Mutating a minibinder against an HTH cro/C1-type protein

The target is an HTH cro/C1-type domain-containing protein from Oscillospiraceae. Its binding site is a mostly helical surface, where aromatic and aliphatic side chains lie among polar and charged ones.

Target sequence: MDIQDRIKYIRERLGLSQSEFGEKLMLERSTISLIERKHRNVTDRTIKDICREFNVSYLWLTEGEGDPFLSDESDTTAMFDRIMAGSNETAKALFKSLSKLNDSEWEVIYKIISDVSKTLEQKK

The binder is a three-helix minibinder of 77 residues, starting as: SRERMLFIKAAMAGVEVLELEKKSKDPKDQEKLKAVAEAALDLVVAIAENDKKKIKVAEKNFKKAFKENEKLIKKYQ

Structure prediction before any mutation:
């Protein structure tokens, strides 16, 4: 599935017509149709709007990871995803960088953070 | 892994909220946004330390901070 397939999936799961879906996003029905037929690329703004308007996971929409909808507004992961729905290039870059790490690199990251945290706790 | 994904998402959220805090010119809003970011980053630290009790506490604290400031976060998005 590519992003356009996932957008169509979201609209159909919500039971919305292309016109109704577009109205919520301030887009014309024809724009939704072109996206779903893969005749138009999806802008970063449209991605953010979909996530915000319909409680869609940013990671699922862009990368296909996890569940499509935020499962519960009180769930920690869903809350993080809602913060990132208004997100920008810094958060996206952080995700891409950390997602590439191998097991050895993760061990180094954890060790560095743990060591720094313990040092700061001792100084307090 | 699940803990690595939680780490990544918490780190992303912390960075994003700090950027929202930077957009704000209201010291009261800045203080509240900083508290949300600190709660997210406490979870990052707890995961890095592999401390199950700290992870549970950090998640609870973040949920509270987010619920109390959800409208404020949307305001600066």

All structures here are computed, and binding outcomes are inferred from the modelled interfaces rather than measured. Every mutation is in the binder, and each mutant is compared with the parent sequence, meaning the best design so far.

1. Do I8L and F62R reduce the binder's hold, given that Ile8 in helix 1 rests on target Phe95, Leu98 and Trp106, and Phe62 in helix 3 on target Thr76, Met79, Phe80 and Ile83? Yes, the predicted hold is greatly reduced, and the parent sequence stays. No reliable complex emerges. Burying arginine's charge in a greasy patch is probably costly, though leucine's different branching may also matter.

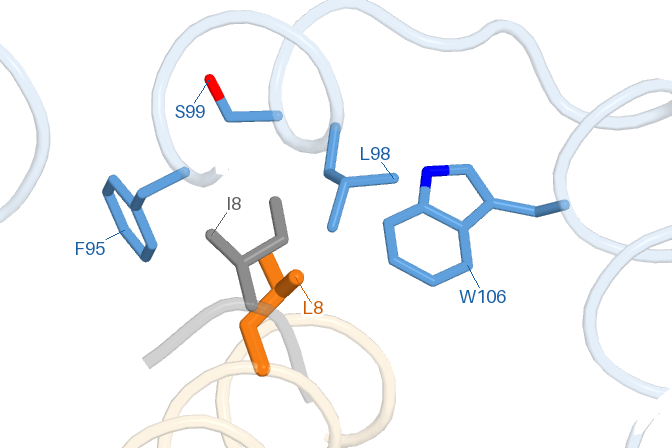
I8L is shown by target Phe95, Leu98 and Trp106, with the old side chain gray, the new one orange and target residues blue. Throughout, dashed lines are the polar contacts of just the one model drawn; the discussion ignores those that don't recur across predictions.

2. Were the binder to carry I8F and A48V, changing that same Ile8 and the helix 2 alanine against target Tyr110 and Ile113, how would it fare? Far worse than the parent sequence, the prediction says, so neither is kept. Its placement becomes uncertain. Both side chains grow, which suggests crowding at one or both positions.

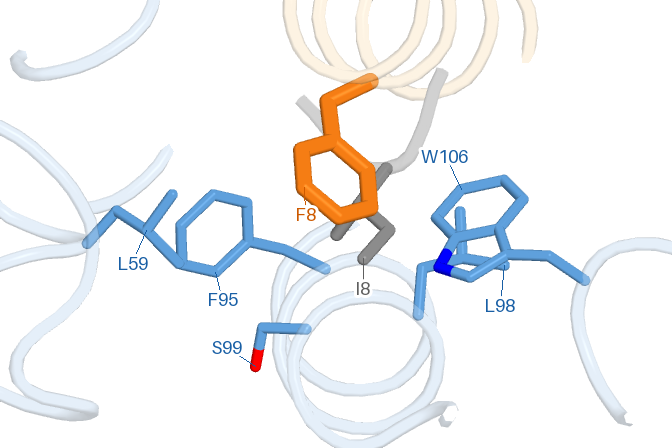
I8F is shown with target Phe95, Leu98 and Trp106.

3. What do K9R and E49R do to complex formation? Lys9 in helix 1 touches target Thr77, Phe80 and Met84 and pairs with Asp81, while Glu49 in helix 2 touches target Ser114 and hydrogen-bonds to Ser117, near Glu121. Complex formation is predicted to be about the same, so the parent sequence stands. Arg9 keeps the Asp81 salt bridge and Arg49 gains one with target Glu121. Binder Glu70 loses its bridge to target Arg82, perhaps offsetting the gain.

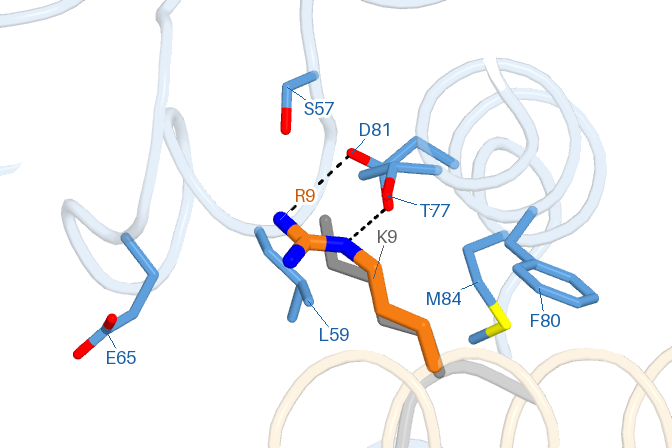
K9R is shown with target Leu59, Thr77, Phe80 and Asp81.

4. Would R4I, replacing the helix 1 arginine that lies against target Trp106 and forms a salt bridge with Asp103, disrupt binding? Yes, predicted binding is severely disrupted, and the mutation is dropped. No dependable bound arrangement is found. Isoleucine has neither arginine's reach nor its charge, both of which probably suit an aspartate beside an aromatic ring.

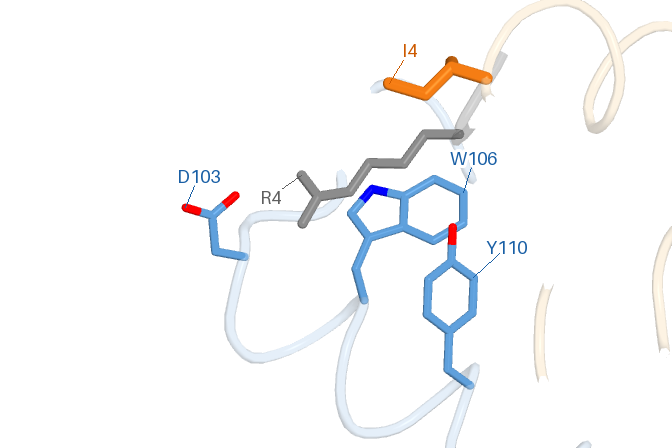
R4I is shown with target Asp103, Trp106 and Tyr110.

5. How is binding affected by E3L and E16Q in helix 1, where Glu3 grazes target Tyr110, and Glu16 touches target Ile83 and Ser87 and hydrogen-bonds to Asn88? It isn't, really, in the prediction, and the parent sequence remains. Leu3 stays peripheral and Gln16 preserves the hydrogen bond, which apparently needs no negative charge.

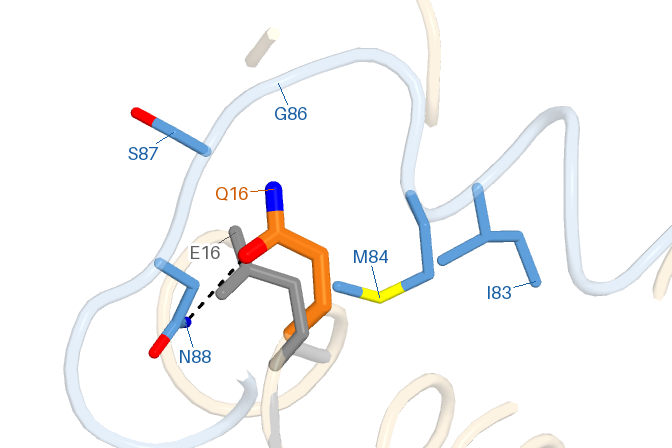
E16Q is shown with target Ile83, Met84, Ser87 and Asn88.

6. Does the mutant with R4K and L6Y, altering helix 1 where Arg4 meets target Asp103 and Trp106 and Leu6 meets target Phe80, hold on more tightly? Seemingly not; its predicted grip loosens, and it is set aside. Its contacts cannot be read with confidence. Lysine may be a poor substitute for arginine's flat guanidinium group, or tyrosine may be too bulky.

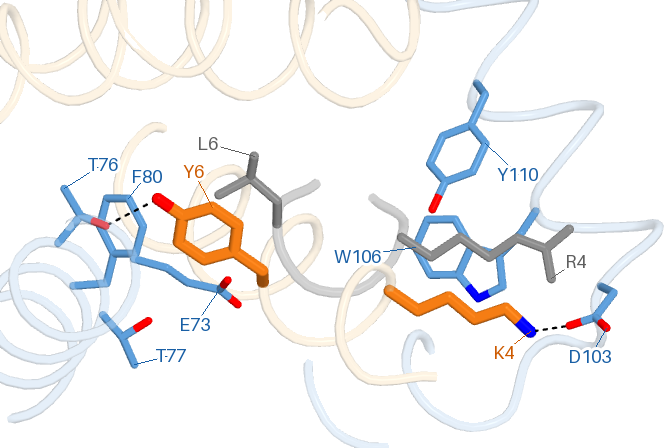
R4K and L6Y are shown with target Phe80, Asp103 and Trp106.

7. Do A13V and E19D in helix 1 weaken the hold, given that Ala13 sits against target Phe80 and Ile83 and Glu19 only brushes target Asn88? No, the predicted hold becomes firmer, and this mutant becomes the parent sequence. Val13 meets target Met79, while Asp19 remains marginal. Binder Met12 gains target Phe80 and Ile83, and binder Val15 gains Ala91, although Leu6 leaves Phe80 and Lys9 loses its salt bridge. Better hydrophobic packing plausibly explains the gain, but neither mutation is tested alone.

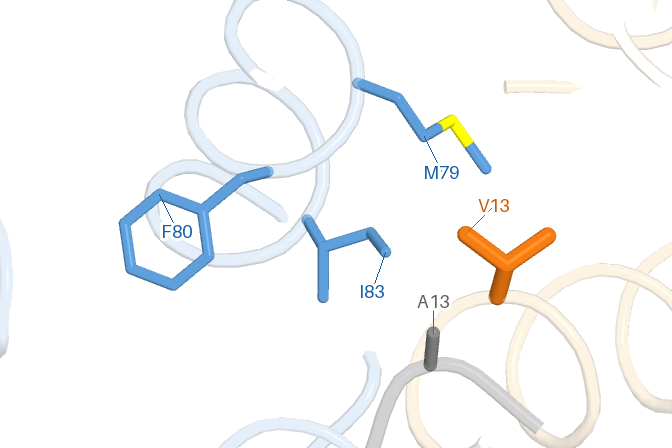
A13V is shown with target Met79, Phe80 and Ile83.

8. How would the binder fare with I47F and E49R in helix 2, where Ile47 touches target Tyr110 and Glu49 lies by target Ser114, Ser117 and Glu121? It is predicted to fare far worse, so both are discarded. No convincing complex forms. Since E49R is tolerated in mutant 3, suspicion falls on the bulky phenylalanine, though the surrounding sequence differs.

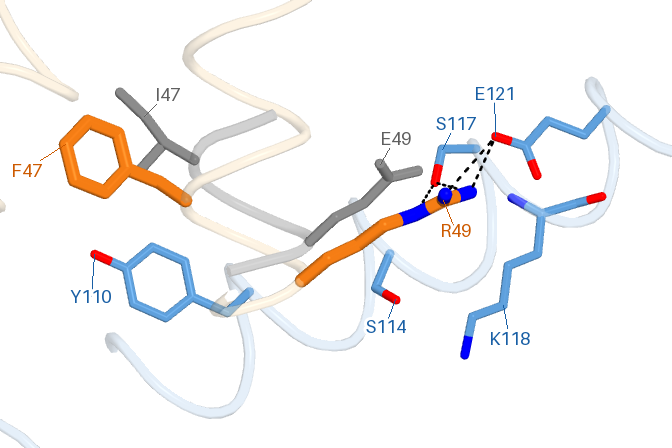
I47F and E49R are shown with target Tyr110, Ser114, Ser117 and Glu121.

9. What does S1T, at the binder's N-terminal residue with no lasting target contact, mean for complex formation? It is predicted to be strongly disfavoured, and serine stays. Threonine makes no lasting contact either, so the contacts do not explain this result.

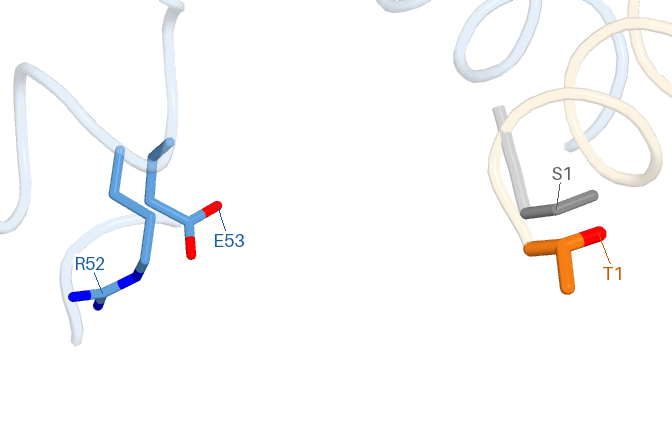
S1T is shown with target Arg52 and Glu53.

10. Would R4A and F66V disrupt binding, with Arg4 lying on target Asp103 and Trp106, and Phe66 of helix 3 on target Asp75 and Met79? Yes, modelled binding is badly disrupted, and the parent sequence is retained. The binder cannot be placed reliably. Alanine cannot form arginine's salt bridge, a likely cost, and shrinking Phe66 may add to it.

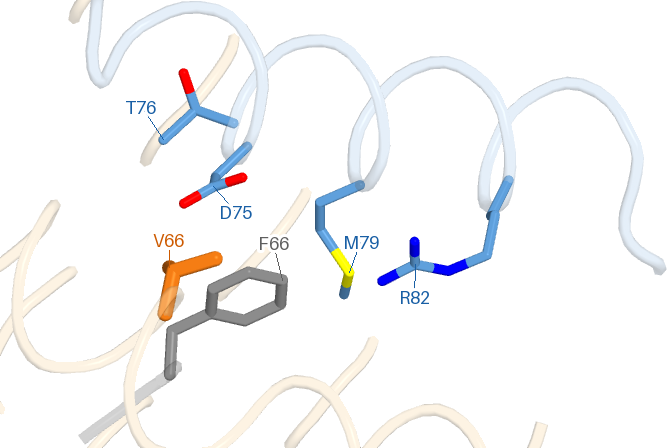
F66V is shown with target Asp75, Thr76, Met79 and Arg82.

11. How is binding affected by K74E and Q77Y, when Lys74 in helix 3 leans on target Arg82 despite their like charges, and the terminal Gln77 hydrogen-bonds to it? Very negatively, by prediction, so neither is carried forward. There is no trustworthy structure to inspect. Glutamate would seem to complement arginine, but losing glutamine's hydrogen bond or accommodating a tyrosine ring may outweigh that.

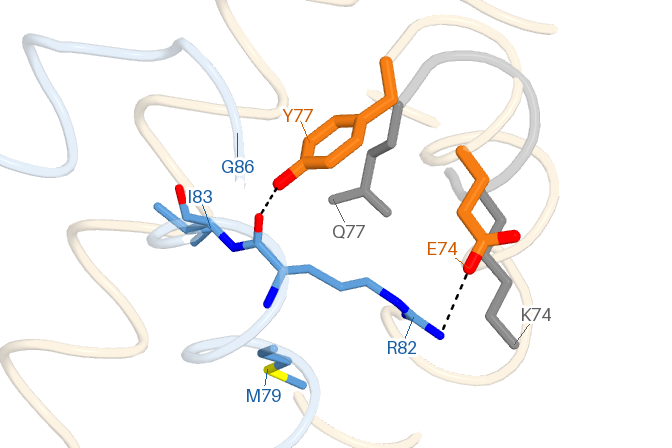
K74E and Q77Y are shown with target Met79, Arg82 and Ile83.

12. Does the K9L mutant hold on more tightly, now that Lys9 in helix 1 only skims target Thr76 and Thr77? Seemingly yes; its predicted grip tightens, and it becomes the parent sequence. Leu9 settles against target Thr76, Met79 and Phe80, and binder Val44 reaches target Ile113, while Val13 lets go of Met79. With the lysine's salt bridge already gone, a nonpolar side chain probably suits this largely hydrophobic patch better.

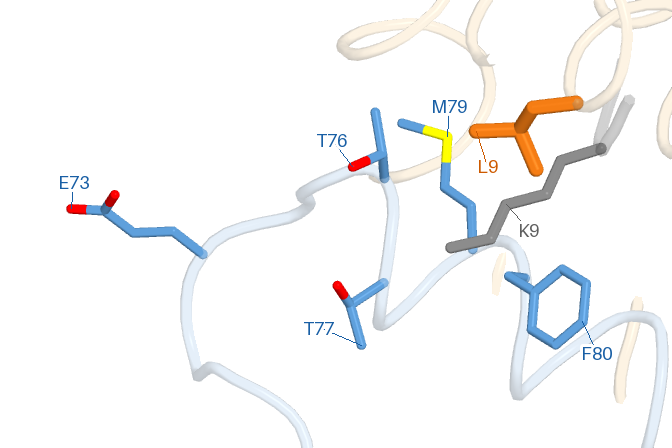
K9L is shown with target Thr76, Thr77, Met79 and Phe80.

13. Do A11L and F66L reduce the hold, given that Ala11 in helix 1 hardly reaches target Leu94 and Phe66 now rests on target Met79 and Arg82? No, the computed hold becomes firmer, and both join the parent sequence. Leu11 lightly brushes target Leu94 and Leu98, and Leu66 lies on target Thr76 and Met79. Neighbouring contacts shift: binder Val13 regains Met79 as Leu9 loses it, and binder Lys63 gains Thr76. Helix 3 may seat better, but the credit cannot be divided.

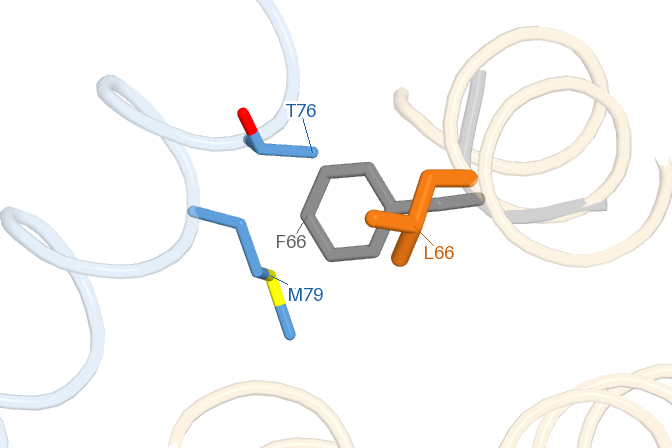
F66L is shown with target Thr76 and Met79.

14. Were the binder to carry R4V and K67E, replacing the arginine on target Asp103 and Trp106 and a helix 3 lysine against target Asp75, how would it fare? It is expected to do worse than the parent sequence, which stays. Val4 still touches Trp106 but loses Asp103, and Glu67 puts a negative charge near Asp75. Lost attraction and added repulsion may both contribute.

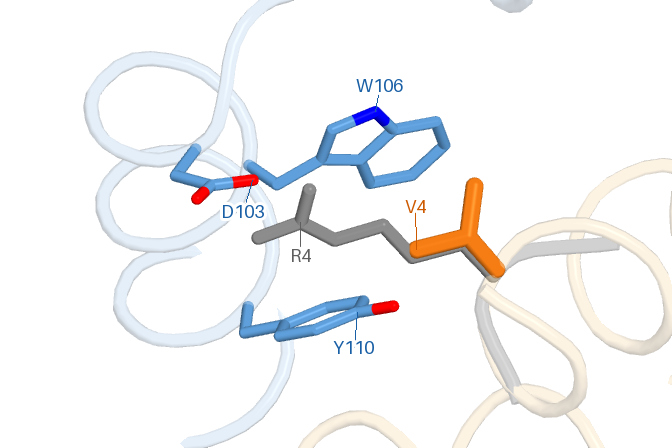
R4V is shown with target Asp103, Trp106 and Tyr110.

15. What happens to complex formation with S1D and K63N, where Ser1 has no settled partner and Lys63 in helix 3 touches target Thr76? It is predicted to be essentially unaffected, and neither is adopted. Asp1 finds no steady partner and Asn63 only grazes Thr76, suggesting that the lysine's contact adds little.

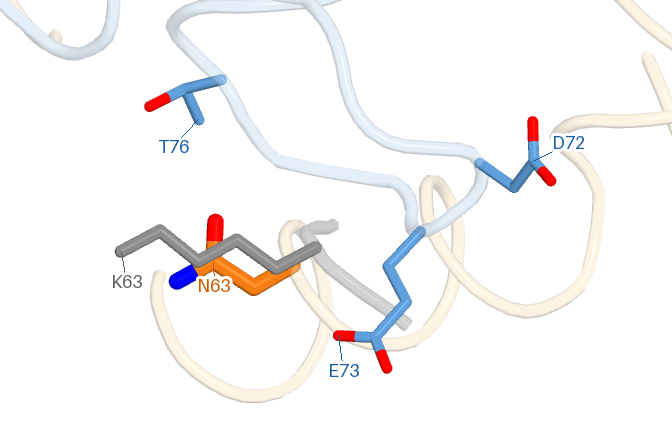
K63N is shown with target Asp72, Glu73 and Thr76.

16. Does the mutant with R4M and F62L hold on more tightly, given that Arg4 engages target Asp103 and Trp106 while Phe62 now scarcely reaches target Thr76? Seemingly not; its modelled grip loosens, and the parent sequence stands. Met4 keeps only Trp106, and Leu62 has no consistent target contact. The missing salt bridge is again a likely cause, though F62L may share the blame.

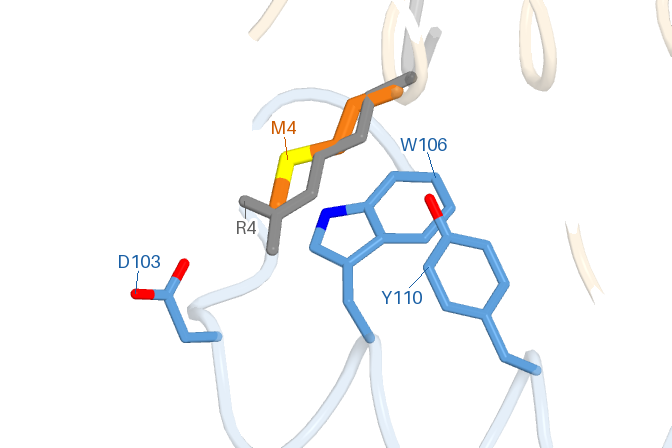
R4M is shown with target Asp103, Trp106 and Tyr110.

The best design overall is mutant 13, which carries K9L, A11L, A13V, E19D and F66L and is predicted to bind far better than the starting design, with a confidently modelled interface.

Final sequence: SRERMLFILALMVGVEVLDLEKKSKDPKDQEKLKAVAEAALDLVVAIAENDKKKIKVAEKNFKKALKENEKLIKKYQ

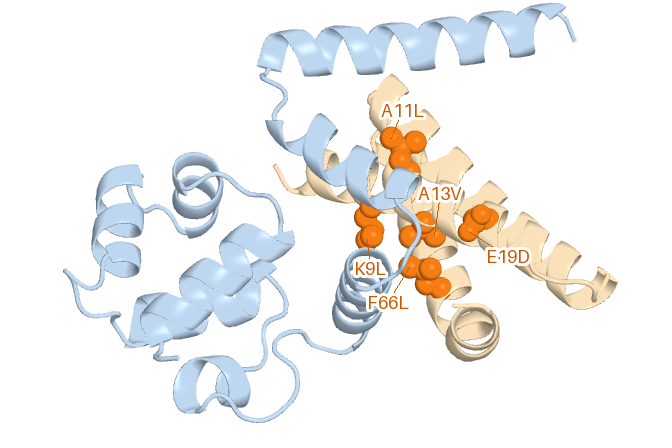
The whole final complex shows the target in pale blue and the binder in pale orange, with side chains that differ from the start as orange spheres.

What does this target want from a binder? The predictions favour a hydrophobic face on helix 1. Binder Phe7 and Ile8 lie around target Trp106, Leu9 and Met12 on target Phe80, Val13 on target Met79, and Val15 by target Ala91. Polar contacts flank this face: arginine at position 4 pairs with target Asp103, and glutamate or glutamine at 16 hydrogen-bonds to target Asn88.

On helix 2, the favoured design keeps Ile47 and a small Ala48 against target Tyr110, with Glu49 hydrogen-bonding to target Ser117. From helix 3 onward, it puts Leu66 on target Thr76 and Met79, and Glu70 and Gln77 beside target Arg82.

The predictions argue most consistently against replacing Arg4, since every mutant lacking it fares worse. Threonine at position 1 is also disfavoured, for no evident reason. More tentatively, because these mutations come in pairs, they discourage changing Ile8, adding bulk at 47 or 48, burying a charge at 62, placing an acid at 67, and altering Lys74 and Gln77 together.